# Designing a minibinder against a bacterial MIP18 family-like domain-containing protein

The target is the MIP18 family-like domain-containing protein from Bacteria.

Target sequence: MREALREIIDPEIGLNVIQLGLIRNVRIEPDQVMIRMILTTPFCPYGPALIEMTRQKAEQALGIPAFIELGMEMWDFSMMEEGIDLGWGLY

Starting minibinder sequence: SPYMRMLINIMLAIWKEARRLGPEALRFFKRHAKEMWGIAMRNAAKLAPVYRRYQHSPPRDLARGVVAALSGEDRKPWAEALRVLEEAARRRNQ

Structure prediction before any mutation:
């Protein structure tokens, strides 16, 4: 699932939802997956689309219903994925 | 925000340099990244000309430009980060 979610790009920034650290928590249950997600800004016009694409991709990857809960925390740079091929000349 | 990509690029340049210079510099940057990000966000307009001038320069020159553009309490965490990077660089290849 995590690798599948890398396909979902934030169009304002040009990085995927995993690179940006937008997936805050994942709880996989026998018959559903609950994903807590945030956006880089509360006013992102692409927010609803990113949420729905994340839900759909998770459901496709796991073969069970997926649900997105919007998180309360504000995004900051420390949330970005570190160390792994991330951002090394992100142009 | 028109500044978001720029601010991320500034922080990534510094993070990449900290990693290159060793675990002590990287650990310092990770510990203070959230605070440095908050400062960068609230000073984004001041950092735009700095980024335009230094975006192709060595990361420590970019960091030096950022410190010069900041003032007051906002400057202090960035100035300390710069001191850590410069000390690590001196130990590595001086």
């Amino acid at each position: 699932m995590r690798e599948a979610l890398r396909e979902i790009i934030d169009p304002e920034i040009g990085l995927n939802v995993i690179q940006l650290g937008l997936i805050r928590n994942v709880r996989i249950e026998p018959d559903q997956v609950m994903i807590r997600m945030i956006l880089t800004t509360p006013f992102c016009p692409y927010g609803p689309a990113l949420i729905e694409m994340t839900r759909q991709k998770a459901e496709q990857a796991l073969g069970i219903p997926a649900f997105i809960e919007l998180g309360m925390e504000m995004w900051d740079f420390s949330m970005m994925e570190e160390g792994i091929d991330l951002g090394w000349g992100l142009y | 925000s028109p500044y978001m990509r720029m601010l991320i690029n500034i922080m990534l340049a510094i993070w990449k340099e900290a990693r290159r210079l060793g675990p002590e510099a990287l650990r310092f940057f990770k510990r203070h990244a959230k605070e440095m990000w908050g400062i960068a966000m609230r000073n984004a307009a001041k950092l735009a000309p700095v980024y335009r001038r230094y975006q192709h320069s060595p990361p420590r020159d970019l960091a030096r430009g950022v410190v010069a553009a900041l003032s007051g309490e906002d400057r202090k965490p960035w100035a300390e980060a710069l001191r850590v990077l410069e000390e690590a660089a001196r130990r590595r290849n001086q």

Structures and outcomes alike are computed predictions; no binding has been measured in an assay.

## Arg5Gly/Ile8Glu

Both edits fall in the binder's first helix. Arg5 uses its side chain to hydrogen-bond to the backbone of the target's Ile13, while Ile8 packs against Ile13, Trp75 and Met80. Glycine removes the side chain at 5, and glutamate puts a negative charge at 8.

Computed binding goes down sharply, and the model no longer settles on a reliable arrangement of the two chains. A likely reason is that a charged residue at 8 is poorly suited to such greasy neighbours, though the loss of Arg5 may contribute. The starting design remains the best design so far.

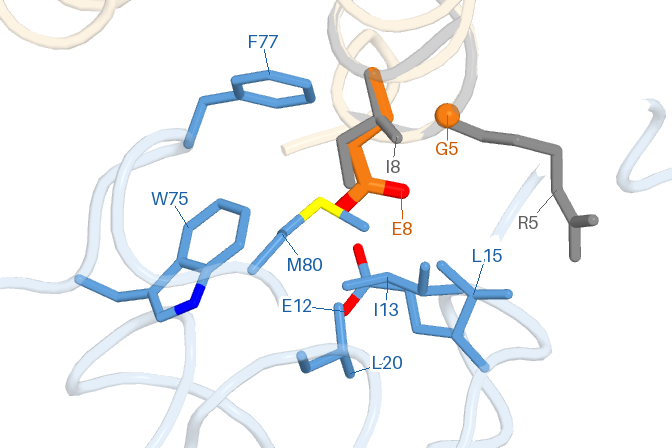
Arg5Gly and Ile8Glu laid onto the earlier design's pose, with old side chains in gray, new ones in orange and target residues, including Ile13, Trp75 and Met80, in blue. The close-ups each come from a single predicted structure, whose polar contacts are dashed; the text counts only contacts that most of the models share.

## Leu12Ile/Phe29Tyr

Leu12, in helix 1, packs on the target's Phe77 and Met80. Phe29, in helix 2, also lies against Phe77. Isoleucine keeps the size and greasiness of leucine but branches differently; tyrosine adds a hydroxyl to the ring.

The variant is expected to be a much weaker binder, again without a dependable pose, and it is dropped. With no trustworthy contacts to compare, the cause stays open, and the two edits cannot be separated.

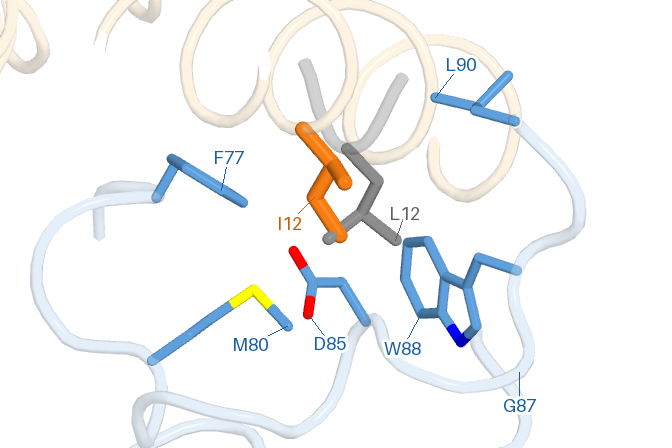
Close-up of Leu12Ile, with the target's Phe77, Met80 and Trp88 among the residues drawn.

## Trp15Arg

Trp15 sits further along helix 1, packing on the target's Phe77 and Glu82. Arginine exchanges its broad aromatic ring for a long, positively charged chain.

Computed binding goes up, and the edit is carried forward. Arg15 still packs on Phe77, although the contact with Glu82 is no longer listed. The gain probably reflects a positive charge suiting a target surface that offers Glu81, Glu82 and Asp85 nearby.

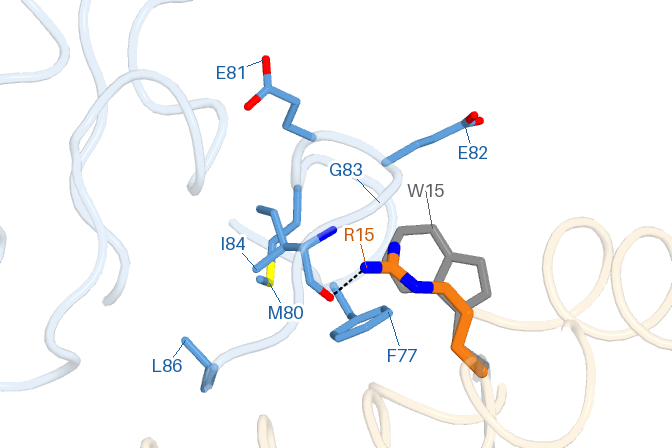
Close-up of Trp15Arg, with the target's Phe77, Glu81 and Glu82 among the residues drawn.

## Ser1His/Asn9Trp

Ser1, in the loop before helix 1, makes a hydrogen bond from its backbone to the target's Glu12. Asn9, within the helix, packs on Trp88. The edits bring in a larger ring at each position.

Computed binding stays about level, so the best design so far is unchanged. His1 makes only slight contact with Glu12 and Thr41, and Trp9 merely brushes Leu86 and Trp88. Size alone, it seems, does not secure a better contact here.

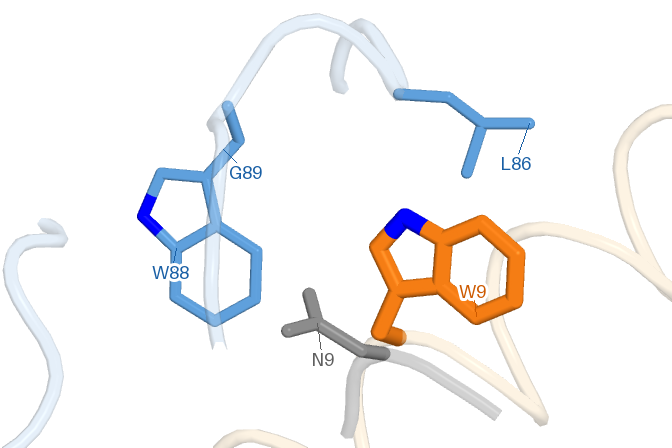
Close-up of Asn9Trp, with the target's Leu86, Trp88 and Gly89 drawn.

## Ala33Glu

Ala33 lies in helix 2, where its small side chain just reaches the target's Phe77. Glutamate is longer and negatively charged.

The variant is expected to bind about as well as its parent, and is not kept. Glu33 packs on Phe77 and Ser78, while elsewhere Arg15 gains a salt bridge with Asp85 and Lys34 gains one with Asp76. These additions do not translate into a predicted gain; one possible offset is the cost of adding negative charge near an acidic surface.

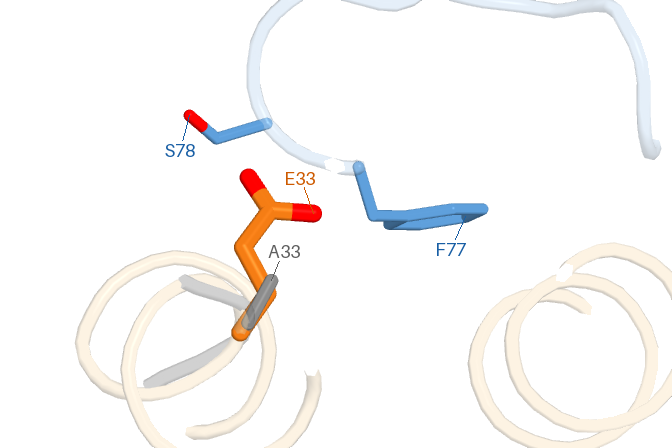
Close-up of Ala33Glu, with the target's Phe77 and Ser78 drawn.

## Lys16Val/Pro59Tyr

Lys16, in helix 1, lightly touches the target's Asp85 and Tyr91. Pro59, at helix 3, has no lasting contact with the target. Valine removes a positive charge; tyrosine adds a large aromatic ring.

No clear change in computed binding follows, and the edits are set aside. Val16 packs on Asp85 and Tyr59 reaches Leu90. Losing the charge beside Asp85 may cancel what the tyrosine adds, but the pair cannot show this.

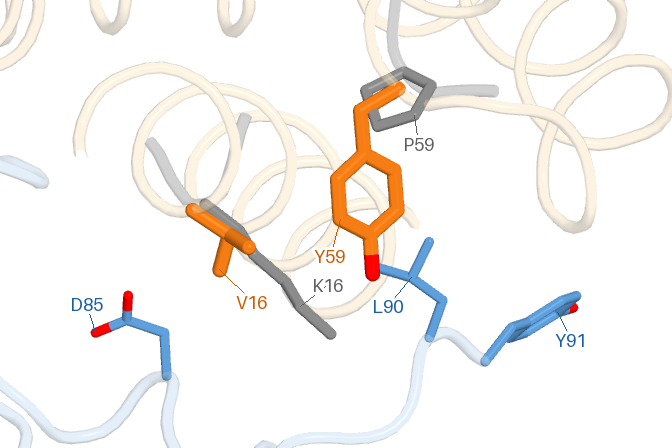
Close-up of Lys16Val and Pro59Tyr, with the target's Asp85, Leu90 and Tyr91 drawn.

## Leu12Phe

In the best design so far, Leu12 packs on the target's Phe77. Phenylalanine keeps the position greasy while making it larger and aromatic.

Computed binding holds about steady, and leucine stays. Phe12 spreads over Phe77, Met80, Ile84, Asp85 and Trp88, a much wider set of neighbours. The site evidently accommodates the bigger ring in the model, yet the contacts do not explain why the wider reach brings no gain.

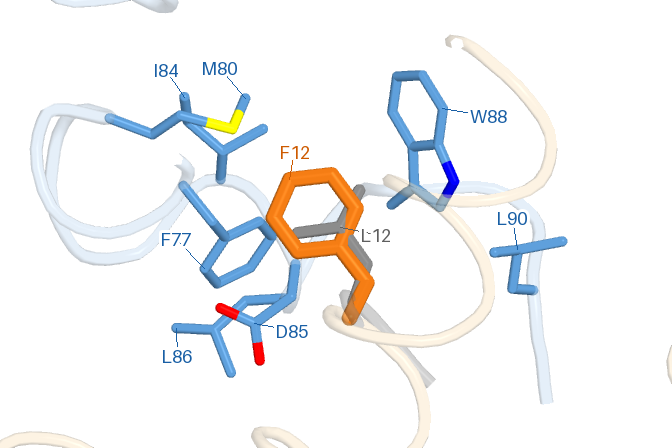
Close-up of Leu12Phe, with the target's Phe77, Met80, Ile84 and Trp88 among the residues drawn.

## Arg15Thr

Arg15 packs on the target's Phe77. Threonine is polar too, but short and uncharged.

Predicted affinity is roughly unchanged, so arginine remains. Thr15 only grazes Phe77, as its smaller size would suggest, and Phe29 in helix 2 also loses its packing on that residue. The contacts alone would suggest a penalty that the outcome does not show.

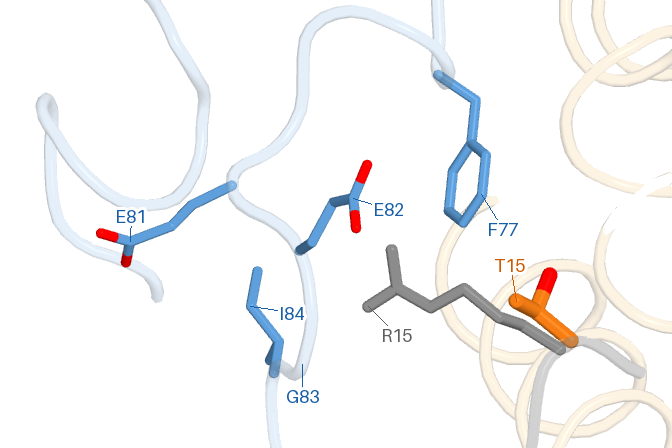
Close-up of Arg15Thr, with the target's Phe77, Glu81 and Glu82 among the residues drawn.

## Arg5His/Trp37Met

Arg5 here hydrogen-bonds through its side chain to the backbone of the target's Glu12 and packs on Trp88. Trp37, in helix 2, covers Trp75, Asp76 and Phe77. Histidine is shorter than arginine, and methionine is slimmer than tryptophan.

This variant is expected to be a far weaker binder, and neither edit is kept. His5 hydrogen-bonds to the backbone of Ile13, whereas Met37 retains only Phe77. Arg15 gains a salt bridge with Asp85, which does not rescue the design. The narrower side chain at 37 is a plausible cause, but the edit at 5 is not ruled out.

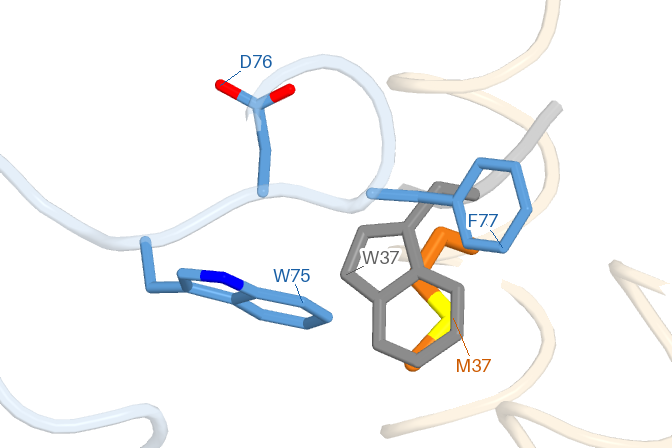
Close-up of Trp37Met, with the target's Trp75, Asp76 and Phe77 drawn.

## Asn9Lys/Arg19Thr

Asn9 packs on the target's Trp88, and Arg19, near the end of helix 1, lightly touches Gly83. One edit adds a positive charge and the other removes one.

Computed binding goes up, and both edits enter the best design so far. Surprisingly, the direct contacts thin out: Lys9 only skims Leu86 and Trp88, and Thr19 has no lasting contact. The listed contacts do not account for the gain, nor do they show which edit matters.

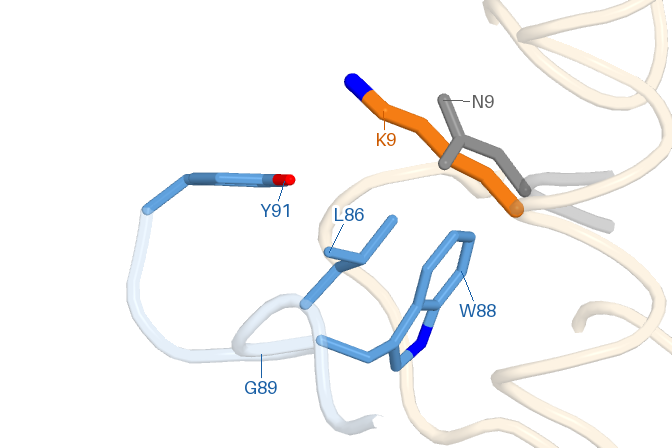
Close-up of Asn9Lys, with the target's Leu86, Trp88, Gly89 and Tyr91 drawn.

## Met11Ala/Arg15Gln

Met11, in helix 1, packs on the target's Phe77. Arg15 does the same, and its side chain also hydrogen-bonds to the backbone of Glu81 and Ile84. Alanine shortens the first side chain; glutamine is polar but uncharged.

The pair is expected to bind less well, and is rejected. Ala11 and Gln15 both still pack on Phe77, but the hydrogen bonds at 15 vanish and the whole pose shifts. Leu12 trades Phe77 for Met80, while Met4 gains Glu12 and Ala33 gains Phe77. Lost bulk and lost charge are both reasonable suspects.

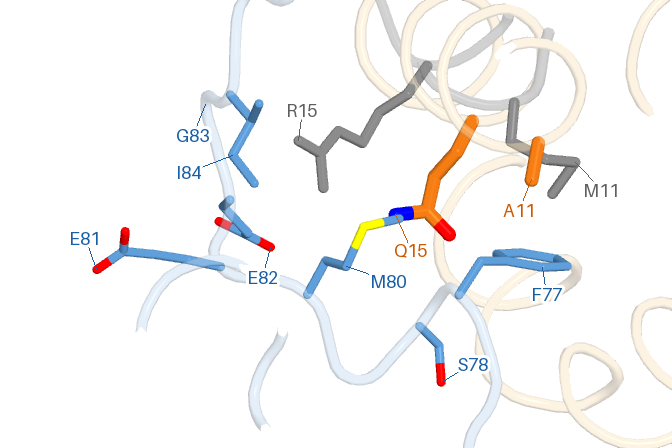
Close-up of Met11Ala and Arg15Gln, with the target's Phe77, Glu81 and Ile84 among the residues drawn.

## Arg15Phe

Arg15 again packs on the target's Phe77 and hydrogen-bonds to the backbone of Glu81 and Ile84. Phenylalanine offers an aromatic ring with neither charge nor hydrogen-bonding ability.

Computed binding drops steeply, and arginine is retained. Phe15 still packs on Phe77, but the hydrogen bonds are gone and Phe29 loses its own packing there; Ala33 picks up Ser78. The likely lesson is that greasy contact with Phe77 does not replace the polar, charged role of Arg15.

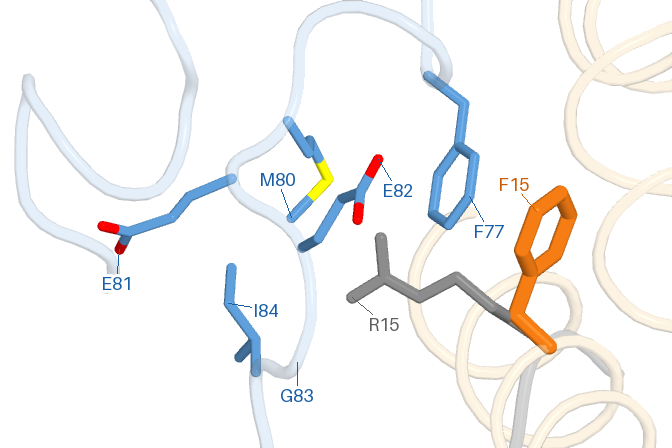
Close-up of Arg15Phe, with the target's Phe77, Glu81 and Ile84 among the residues drawn.

## Gln55Met

Gln55 belongs to the loop before helix 3 and lightly touches the target's Trp88 and Tyr91. Methionine is similar in length but greasy.

The prediction barely moves, and glutamine stays. Met55 now packs on Trp88, a natural match for a greasy side chain, but this local improvement does not lift the overall result.

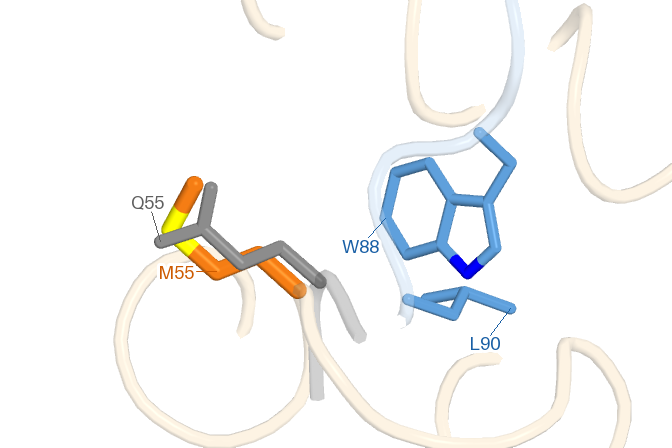
Close-up of Gln55Met, with the target's Trp88 and Leu90 drawn.

## Arg5Lys/Leu62His

Arg5 hydrogen-bonds through its side chain to the backbone of the target's Ile13. Leu62, in helix 3, packs on Trp88. Lysine preserves the positive charge at 5, while histidine brings a more polar ring to 62.

The variant is expected to be a stronger binder, and both edits are carried forward. Lys5 packs on Ile13 without the hydrogen bond, and His62 keeps its place on Trp88. Elsewhere, Ile10 packs on Trp88, Leu12 on Met80, and the backbones of Gln55 and Gly89 hydrogen-bond. These gains may explain the improvement, but the edits' shares remain unknown.

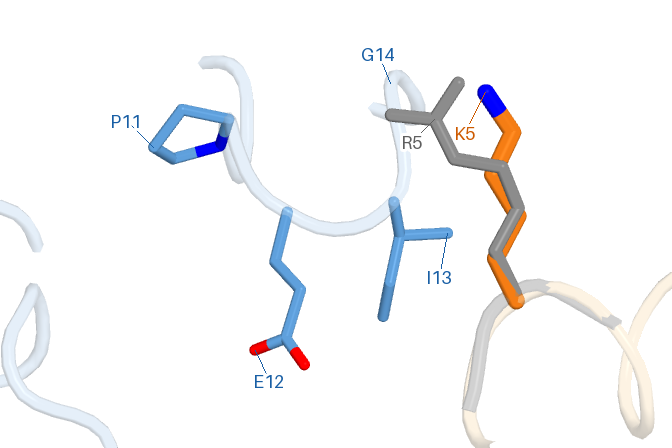
Close-up of Arg5Lys, with the target's Pro11, Glu12, Ile13 and Gly14 drawn.

## Ser1Gln/Leu12Arg

Ser1 makes slight contact with the target's Glu12. Leu12 is now well surrounded, packing on Phe77, Met80, Ile84 and Leu86. Glutamine lengthens the first side chain, and arginine puts a positive charge at 12.

Computed binding falls heavily, so the edits are discarded. Gln1 brushes Thr41. Arg12 finds a salt bridge with Asp85 and packs on Phe77 and Trp88, but loses Met80, Ile84 and Leu86; Lys5 and Ile10 also lose their packing on Ile13 and Trp88. Placing a charge among greasy residues probably costs more than the salt bridge returns.

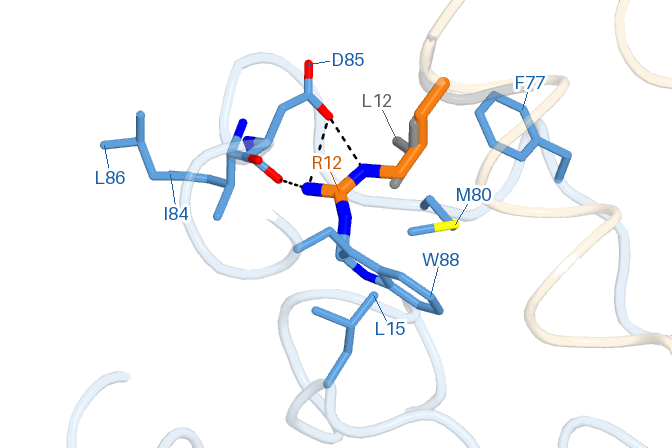
Close-up of Leu12Arg, with the target's Phe77, Met80, Asp85 and Leu86 among the residues drawn.

## Lys30Met

Lys30, in helix 2, forms a salt bridge with the target's Glu82. Methionine has comparable length but no charge.

Computed binding goes down, and lysine stays. Met30 only touches Ser78 in passing, and Ile10 and Ala13 lose their packing on Trp88. As this is a single edit, the drop belongs to position 30, most simply through the lost charge pairing.

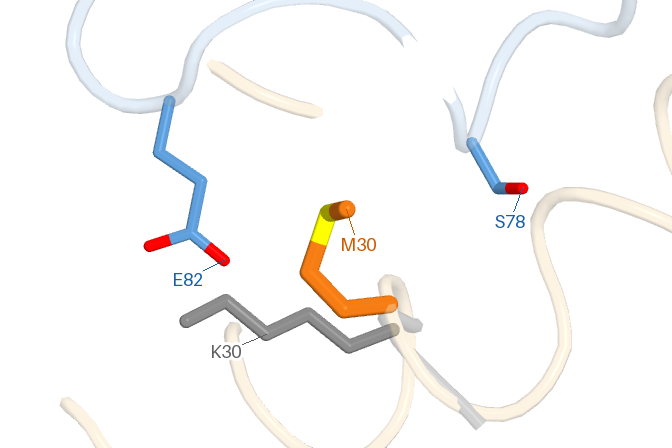
Close-up of Lys30Met, with the target's Ser78 and Glu82 drawn.

## Leu12Met/Arg15Tyr

Leu12 packs on the target's Phe77, Met80, Ile84 and Leu86. Arg15 packs on Phe77 and Glu82 and hydrogen-bonds through its side chain to the backbone of Glu81. Methionine is greasy but more flexible; tyrosine replaces a charge with an aromatic ring.

The pair is predicted to bind far more weakly and is not adopted. Met12 keeps only Phe77 and Leu86, and Tyr15 keeps only Phe77. Losing the positive charge at 15 is a likely contributor, though the edit at 12 may share the blame.

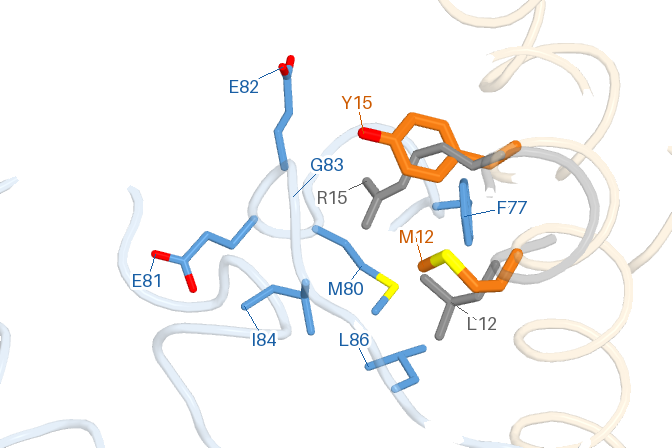
Close-up of Leu12Met and Arg15Tyr, with the target's Phe77, Met80, Glu81 and Glu82 among the residues drawn.

## The final design

The overall best is the design carrying Arg5Lys, Asn9Lys, Trp15Arg, Arg19Thr and Leu62His. It is expected to be a much stronger binder than the starting design.

Final minibinder sequence: SPYMKMLIKIMLAIRKEATRLGPEALRFFKRHAKEMWGIAMRNAAKLAPVYRRYQHSPPRDHARGVVAALSGEDRKPWAEALRVLEEAARRRNQ

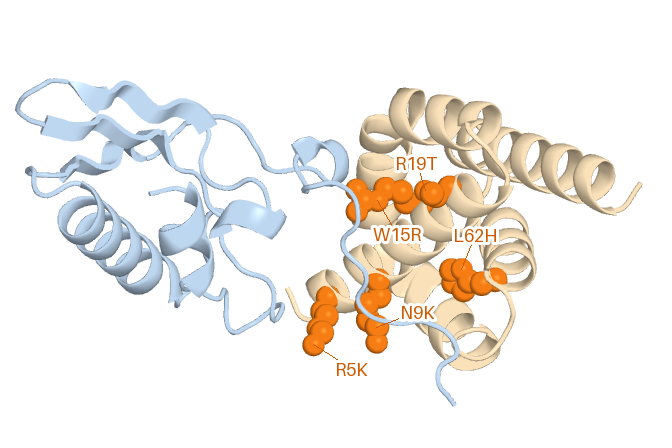
The whole final complex, with the target in pale blue, the binder in pale orange and the side chains that differ from the start as orange spheres.

## What this target wants from a binder

The predictions favor a greasy face on helix 1 set against the target's Ile13, Trp75, Phe77 and Met80. Met4, Ile8, Met11 and Leu12 supply it. Position 12 accepts phenylalanine without gain, while arginine, isoleucine and methionine there all appear in much weaker variants, each alongside another edit. In helix 2, Phe29 and Trp37 add aromatic cover over Phe77; their replacements also fare badly, but never in isolation.

Around this core, positive charge suits the acidic loop. Lysine at 30, paired with Glu82, has the clearest support. Arginine at 15 beats tryptophan and phenylalanine in single edits, although threonine matched it in an earlier background. Lys16 pairs with Asp85 and Lys34 packs on Asp76, but their value is less firmly tested. Lysine at 5 belongs to an improved pair.

The target's Trp88 favors a mixed surround: Ile10, Ala13, Tyr51, Pro59 and His62 pack on it, and the backbone of Ser57 hydrogen-bonds to it. Positions 9 and 55 tolerate change.

What the predictions advise against is charge within the greasy core, an aromatic ring at 15, and loss of the lysine at 30. They also caution against judging an edit by its new contacts alone, since several variants gain contacts without any predicted gain in binding.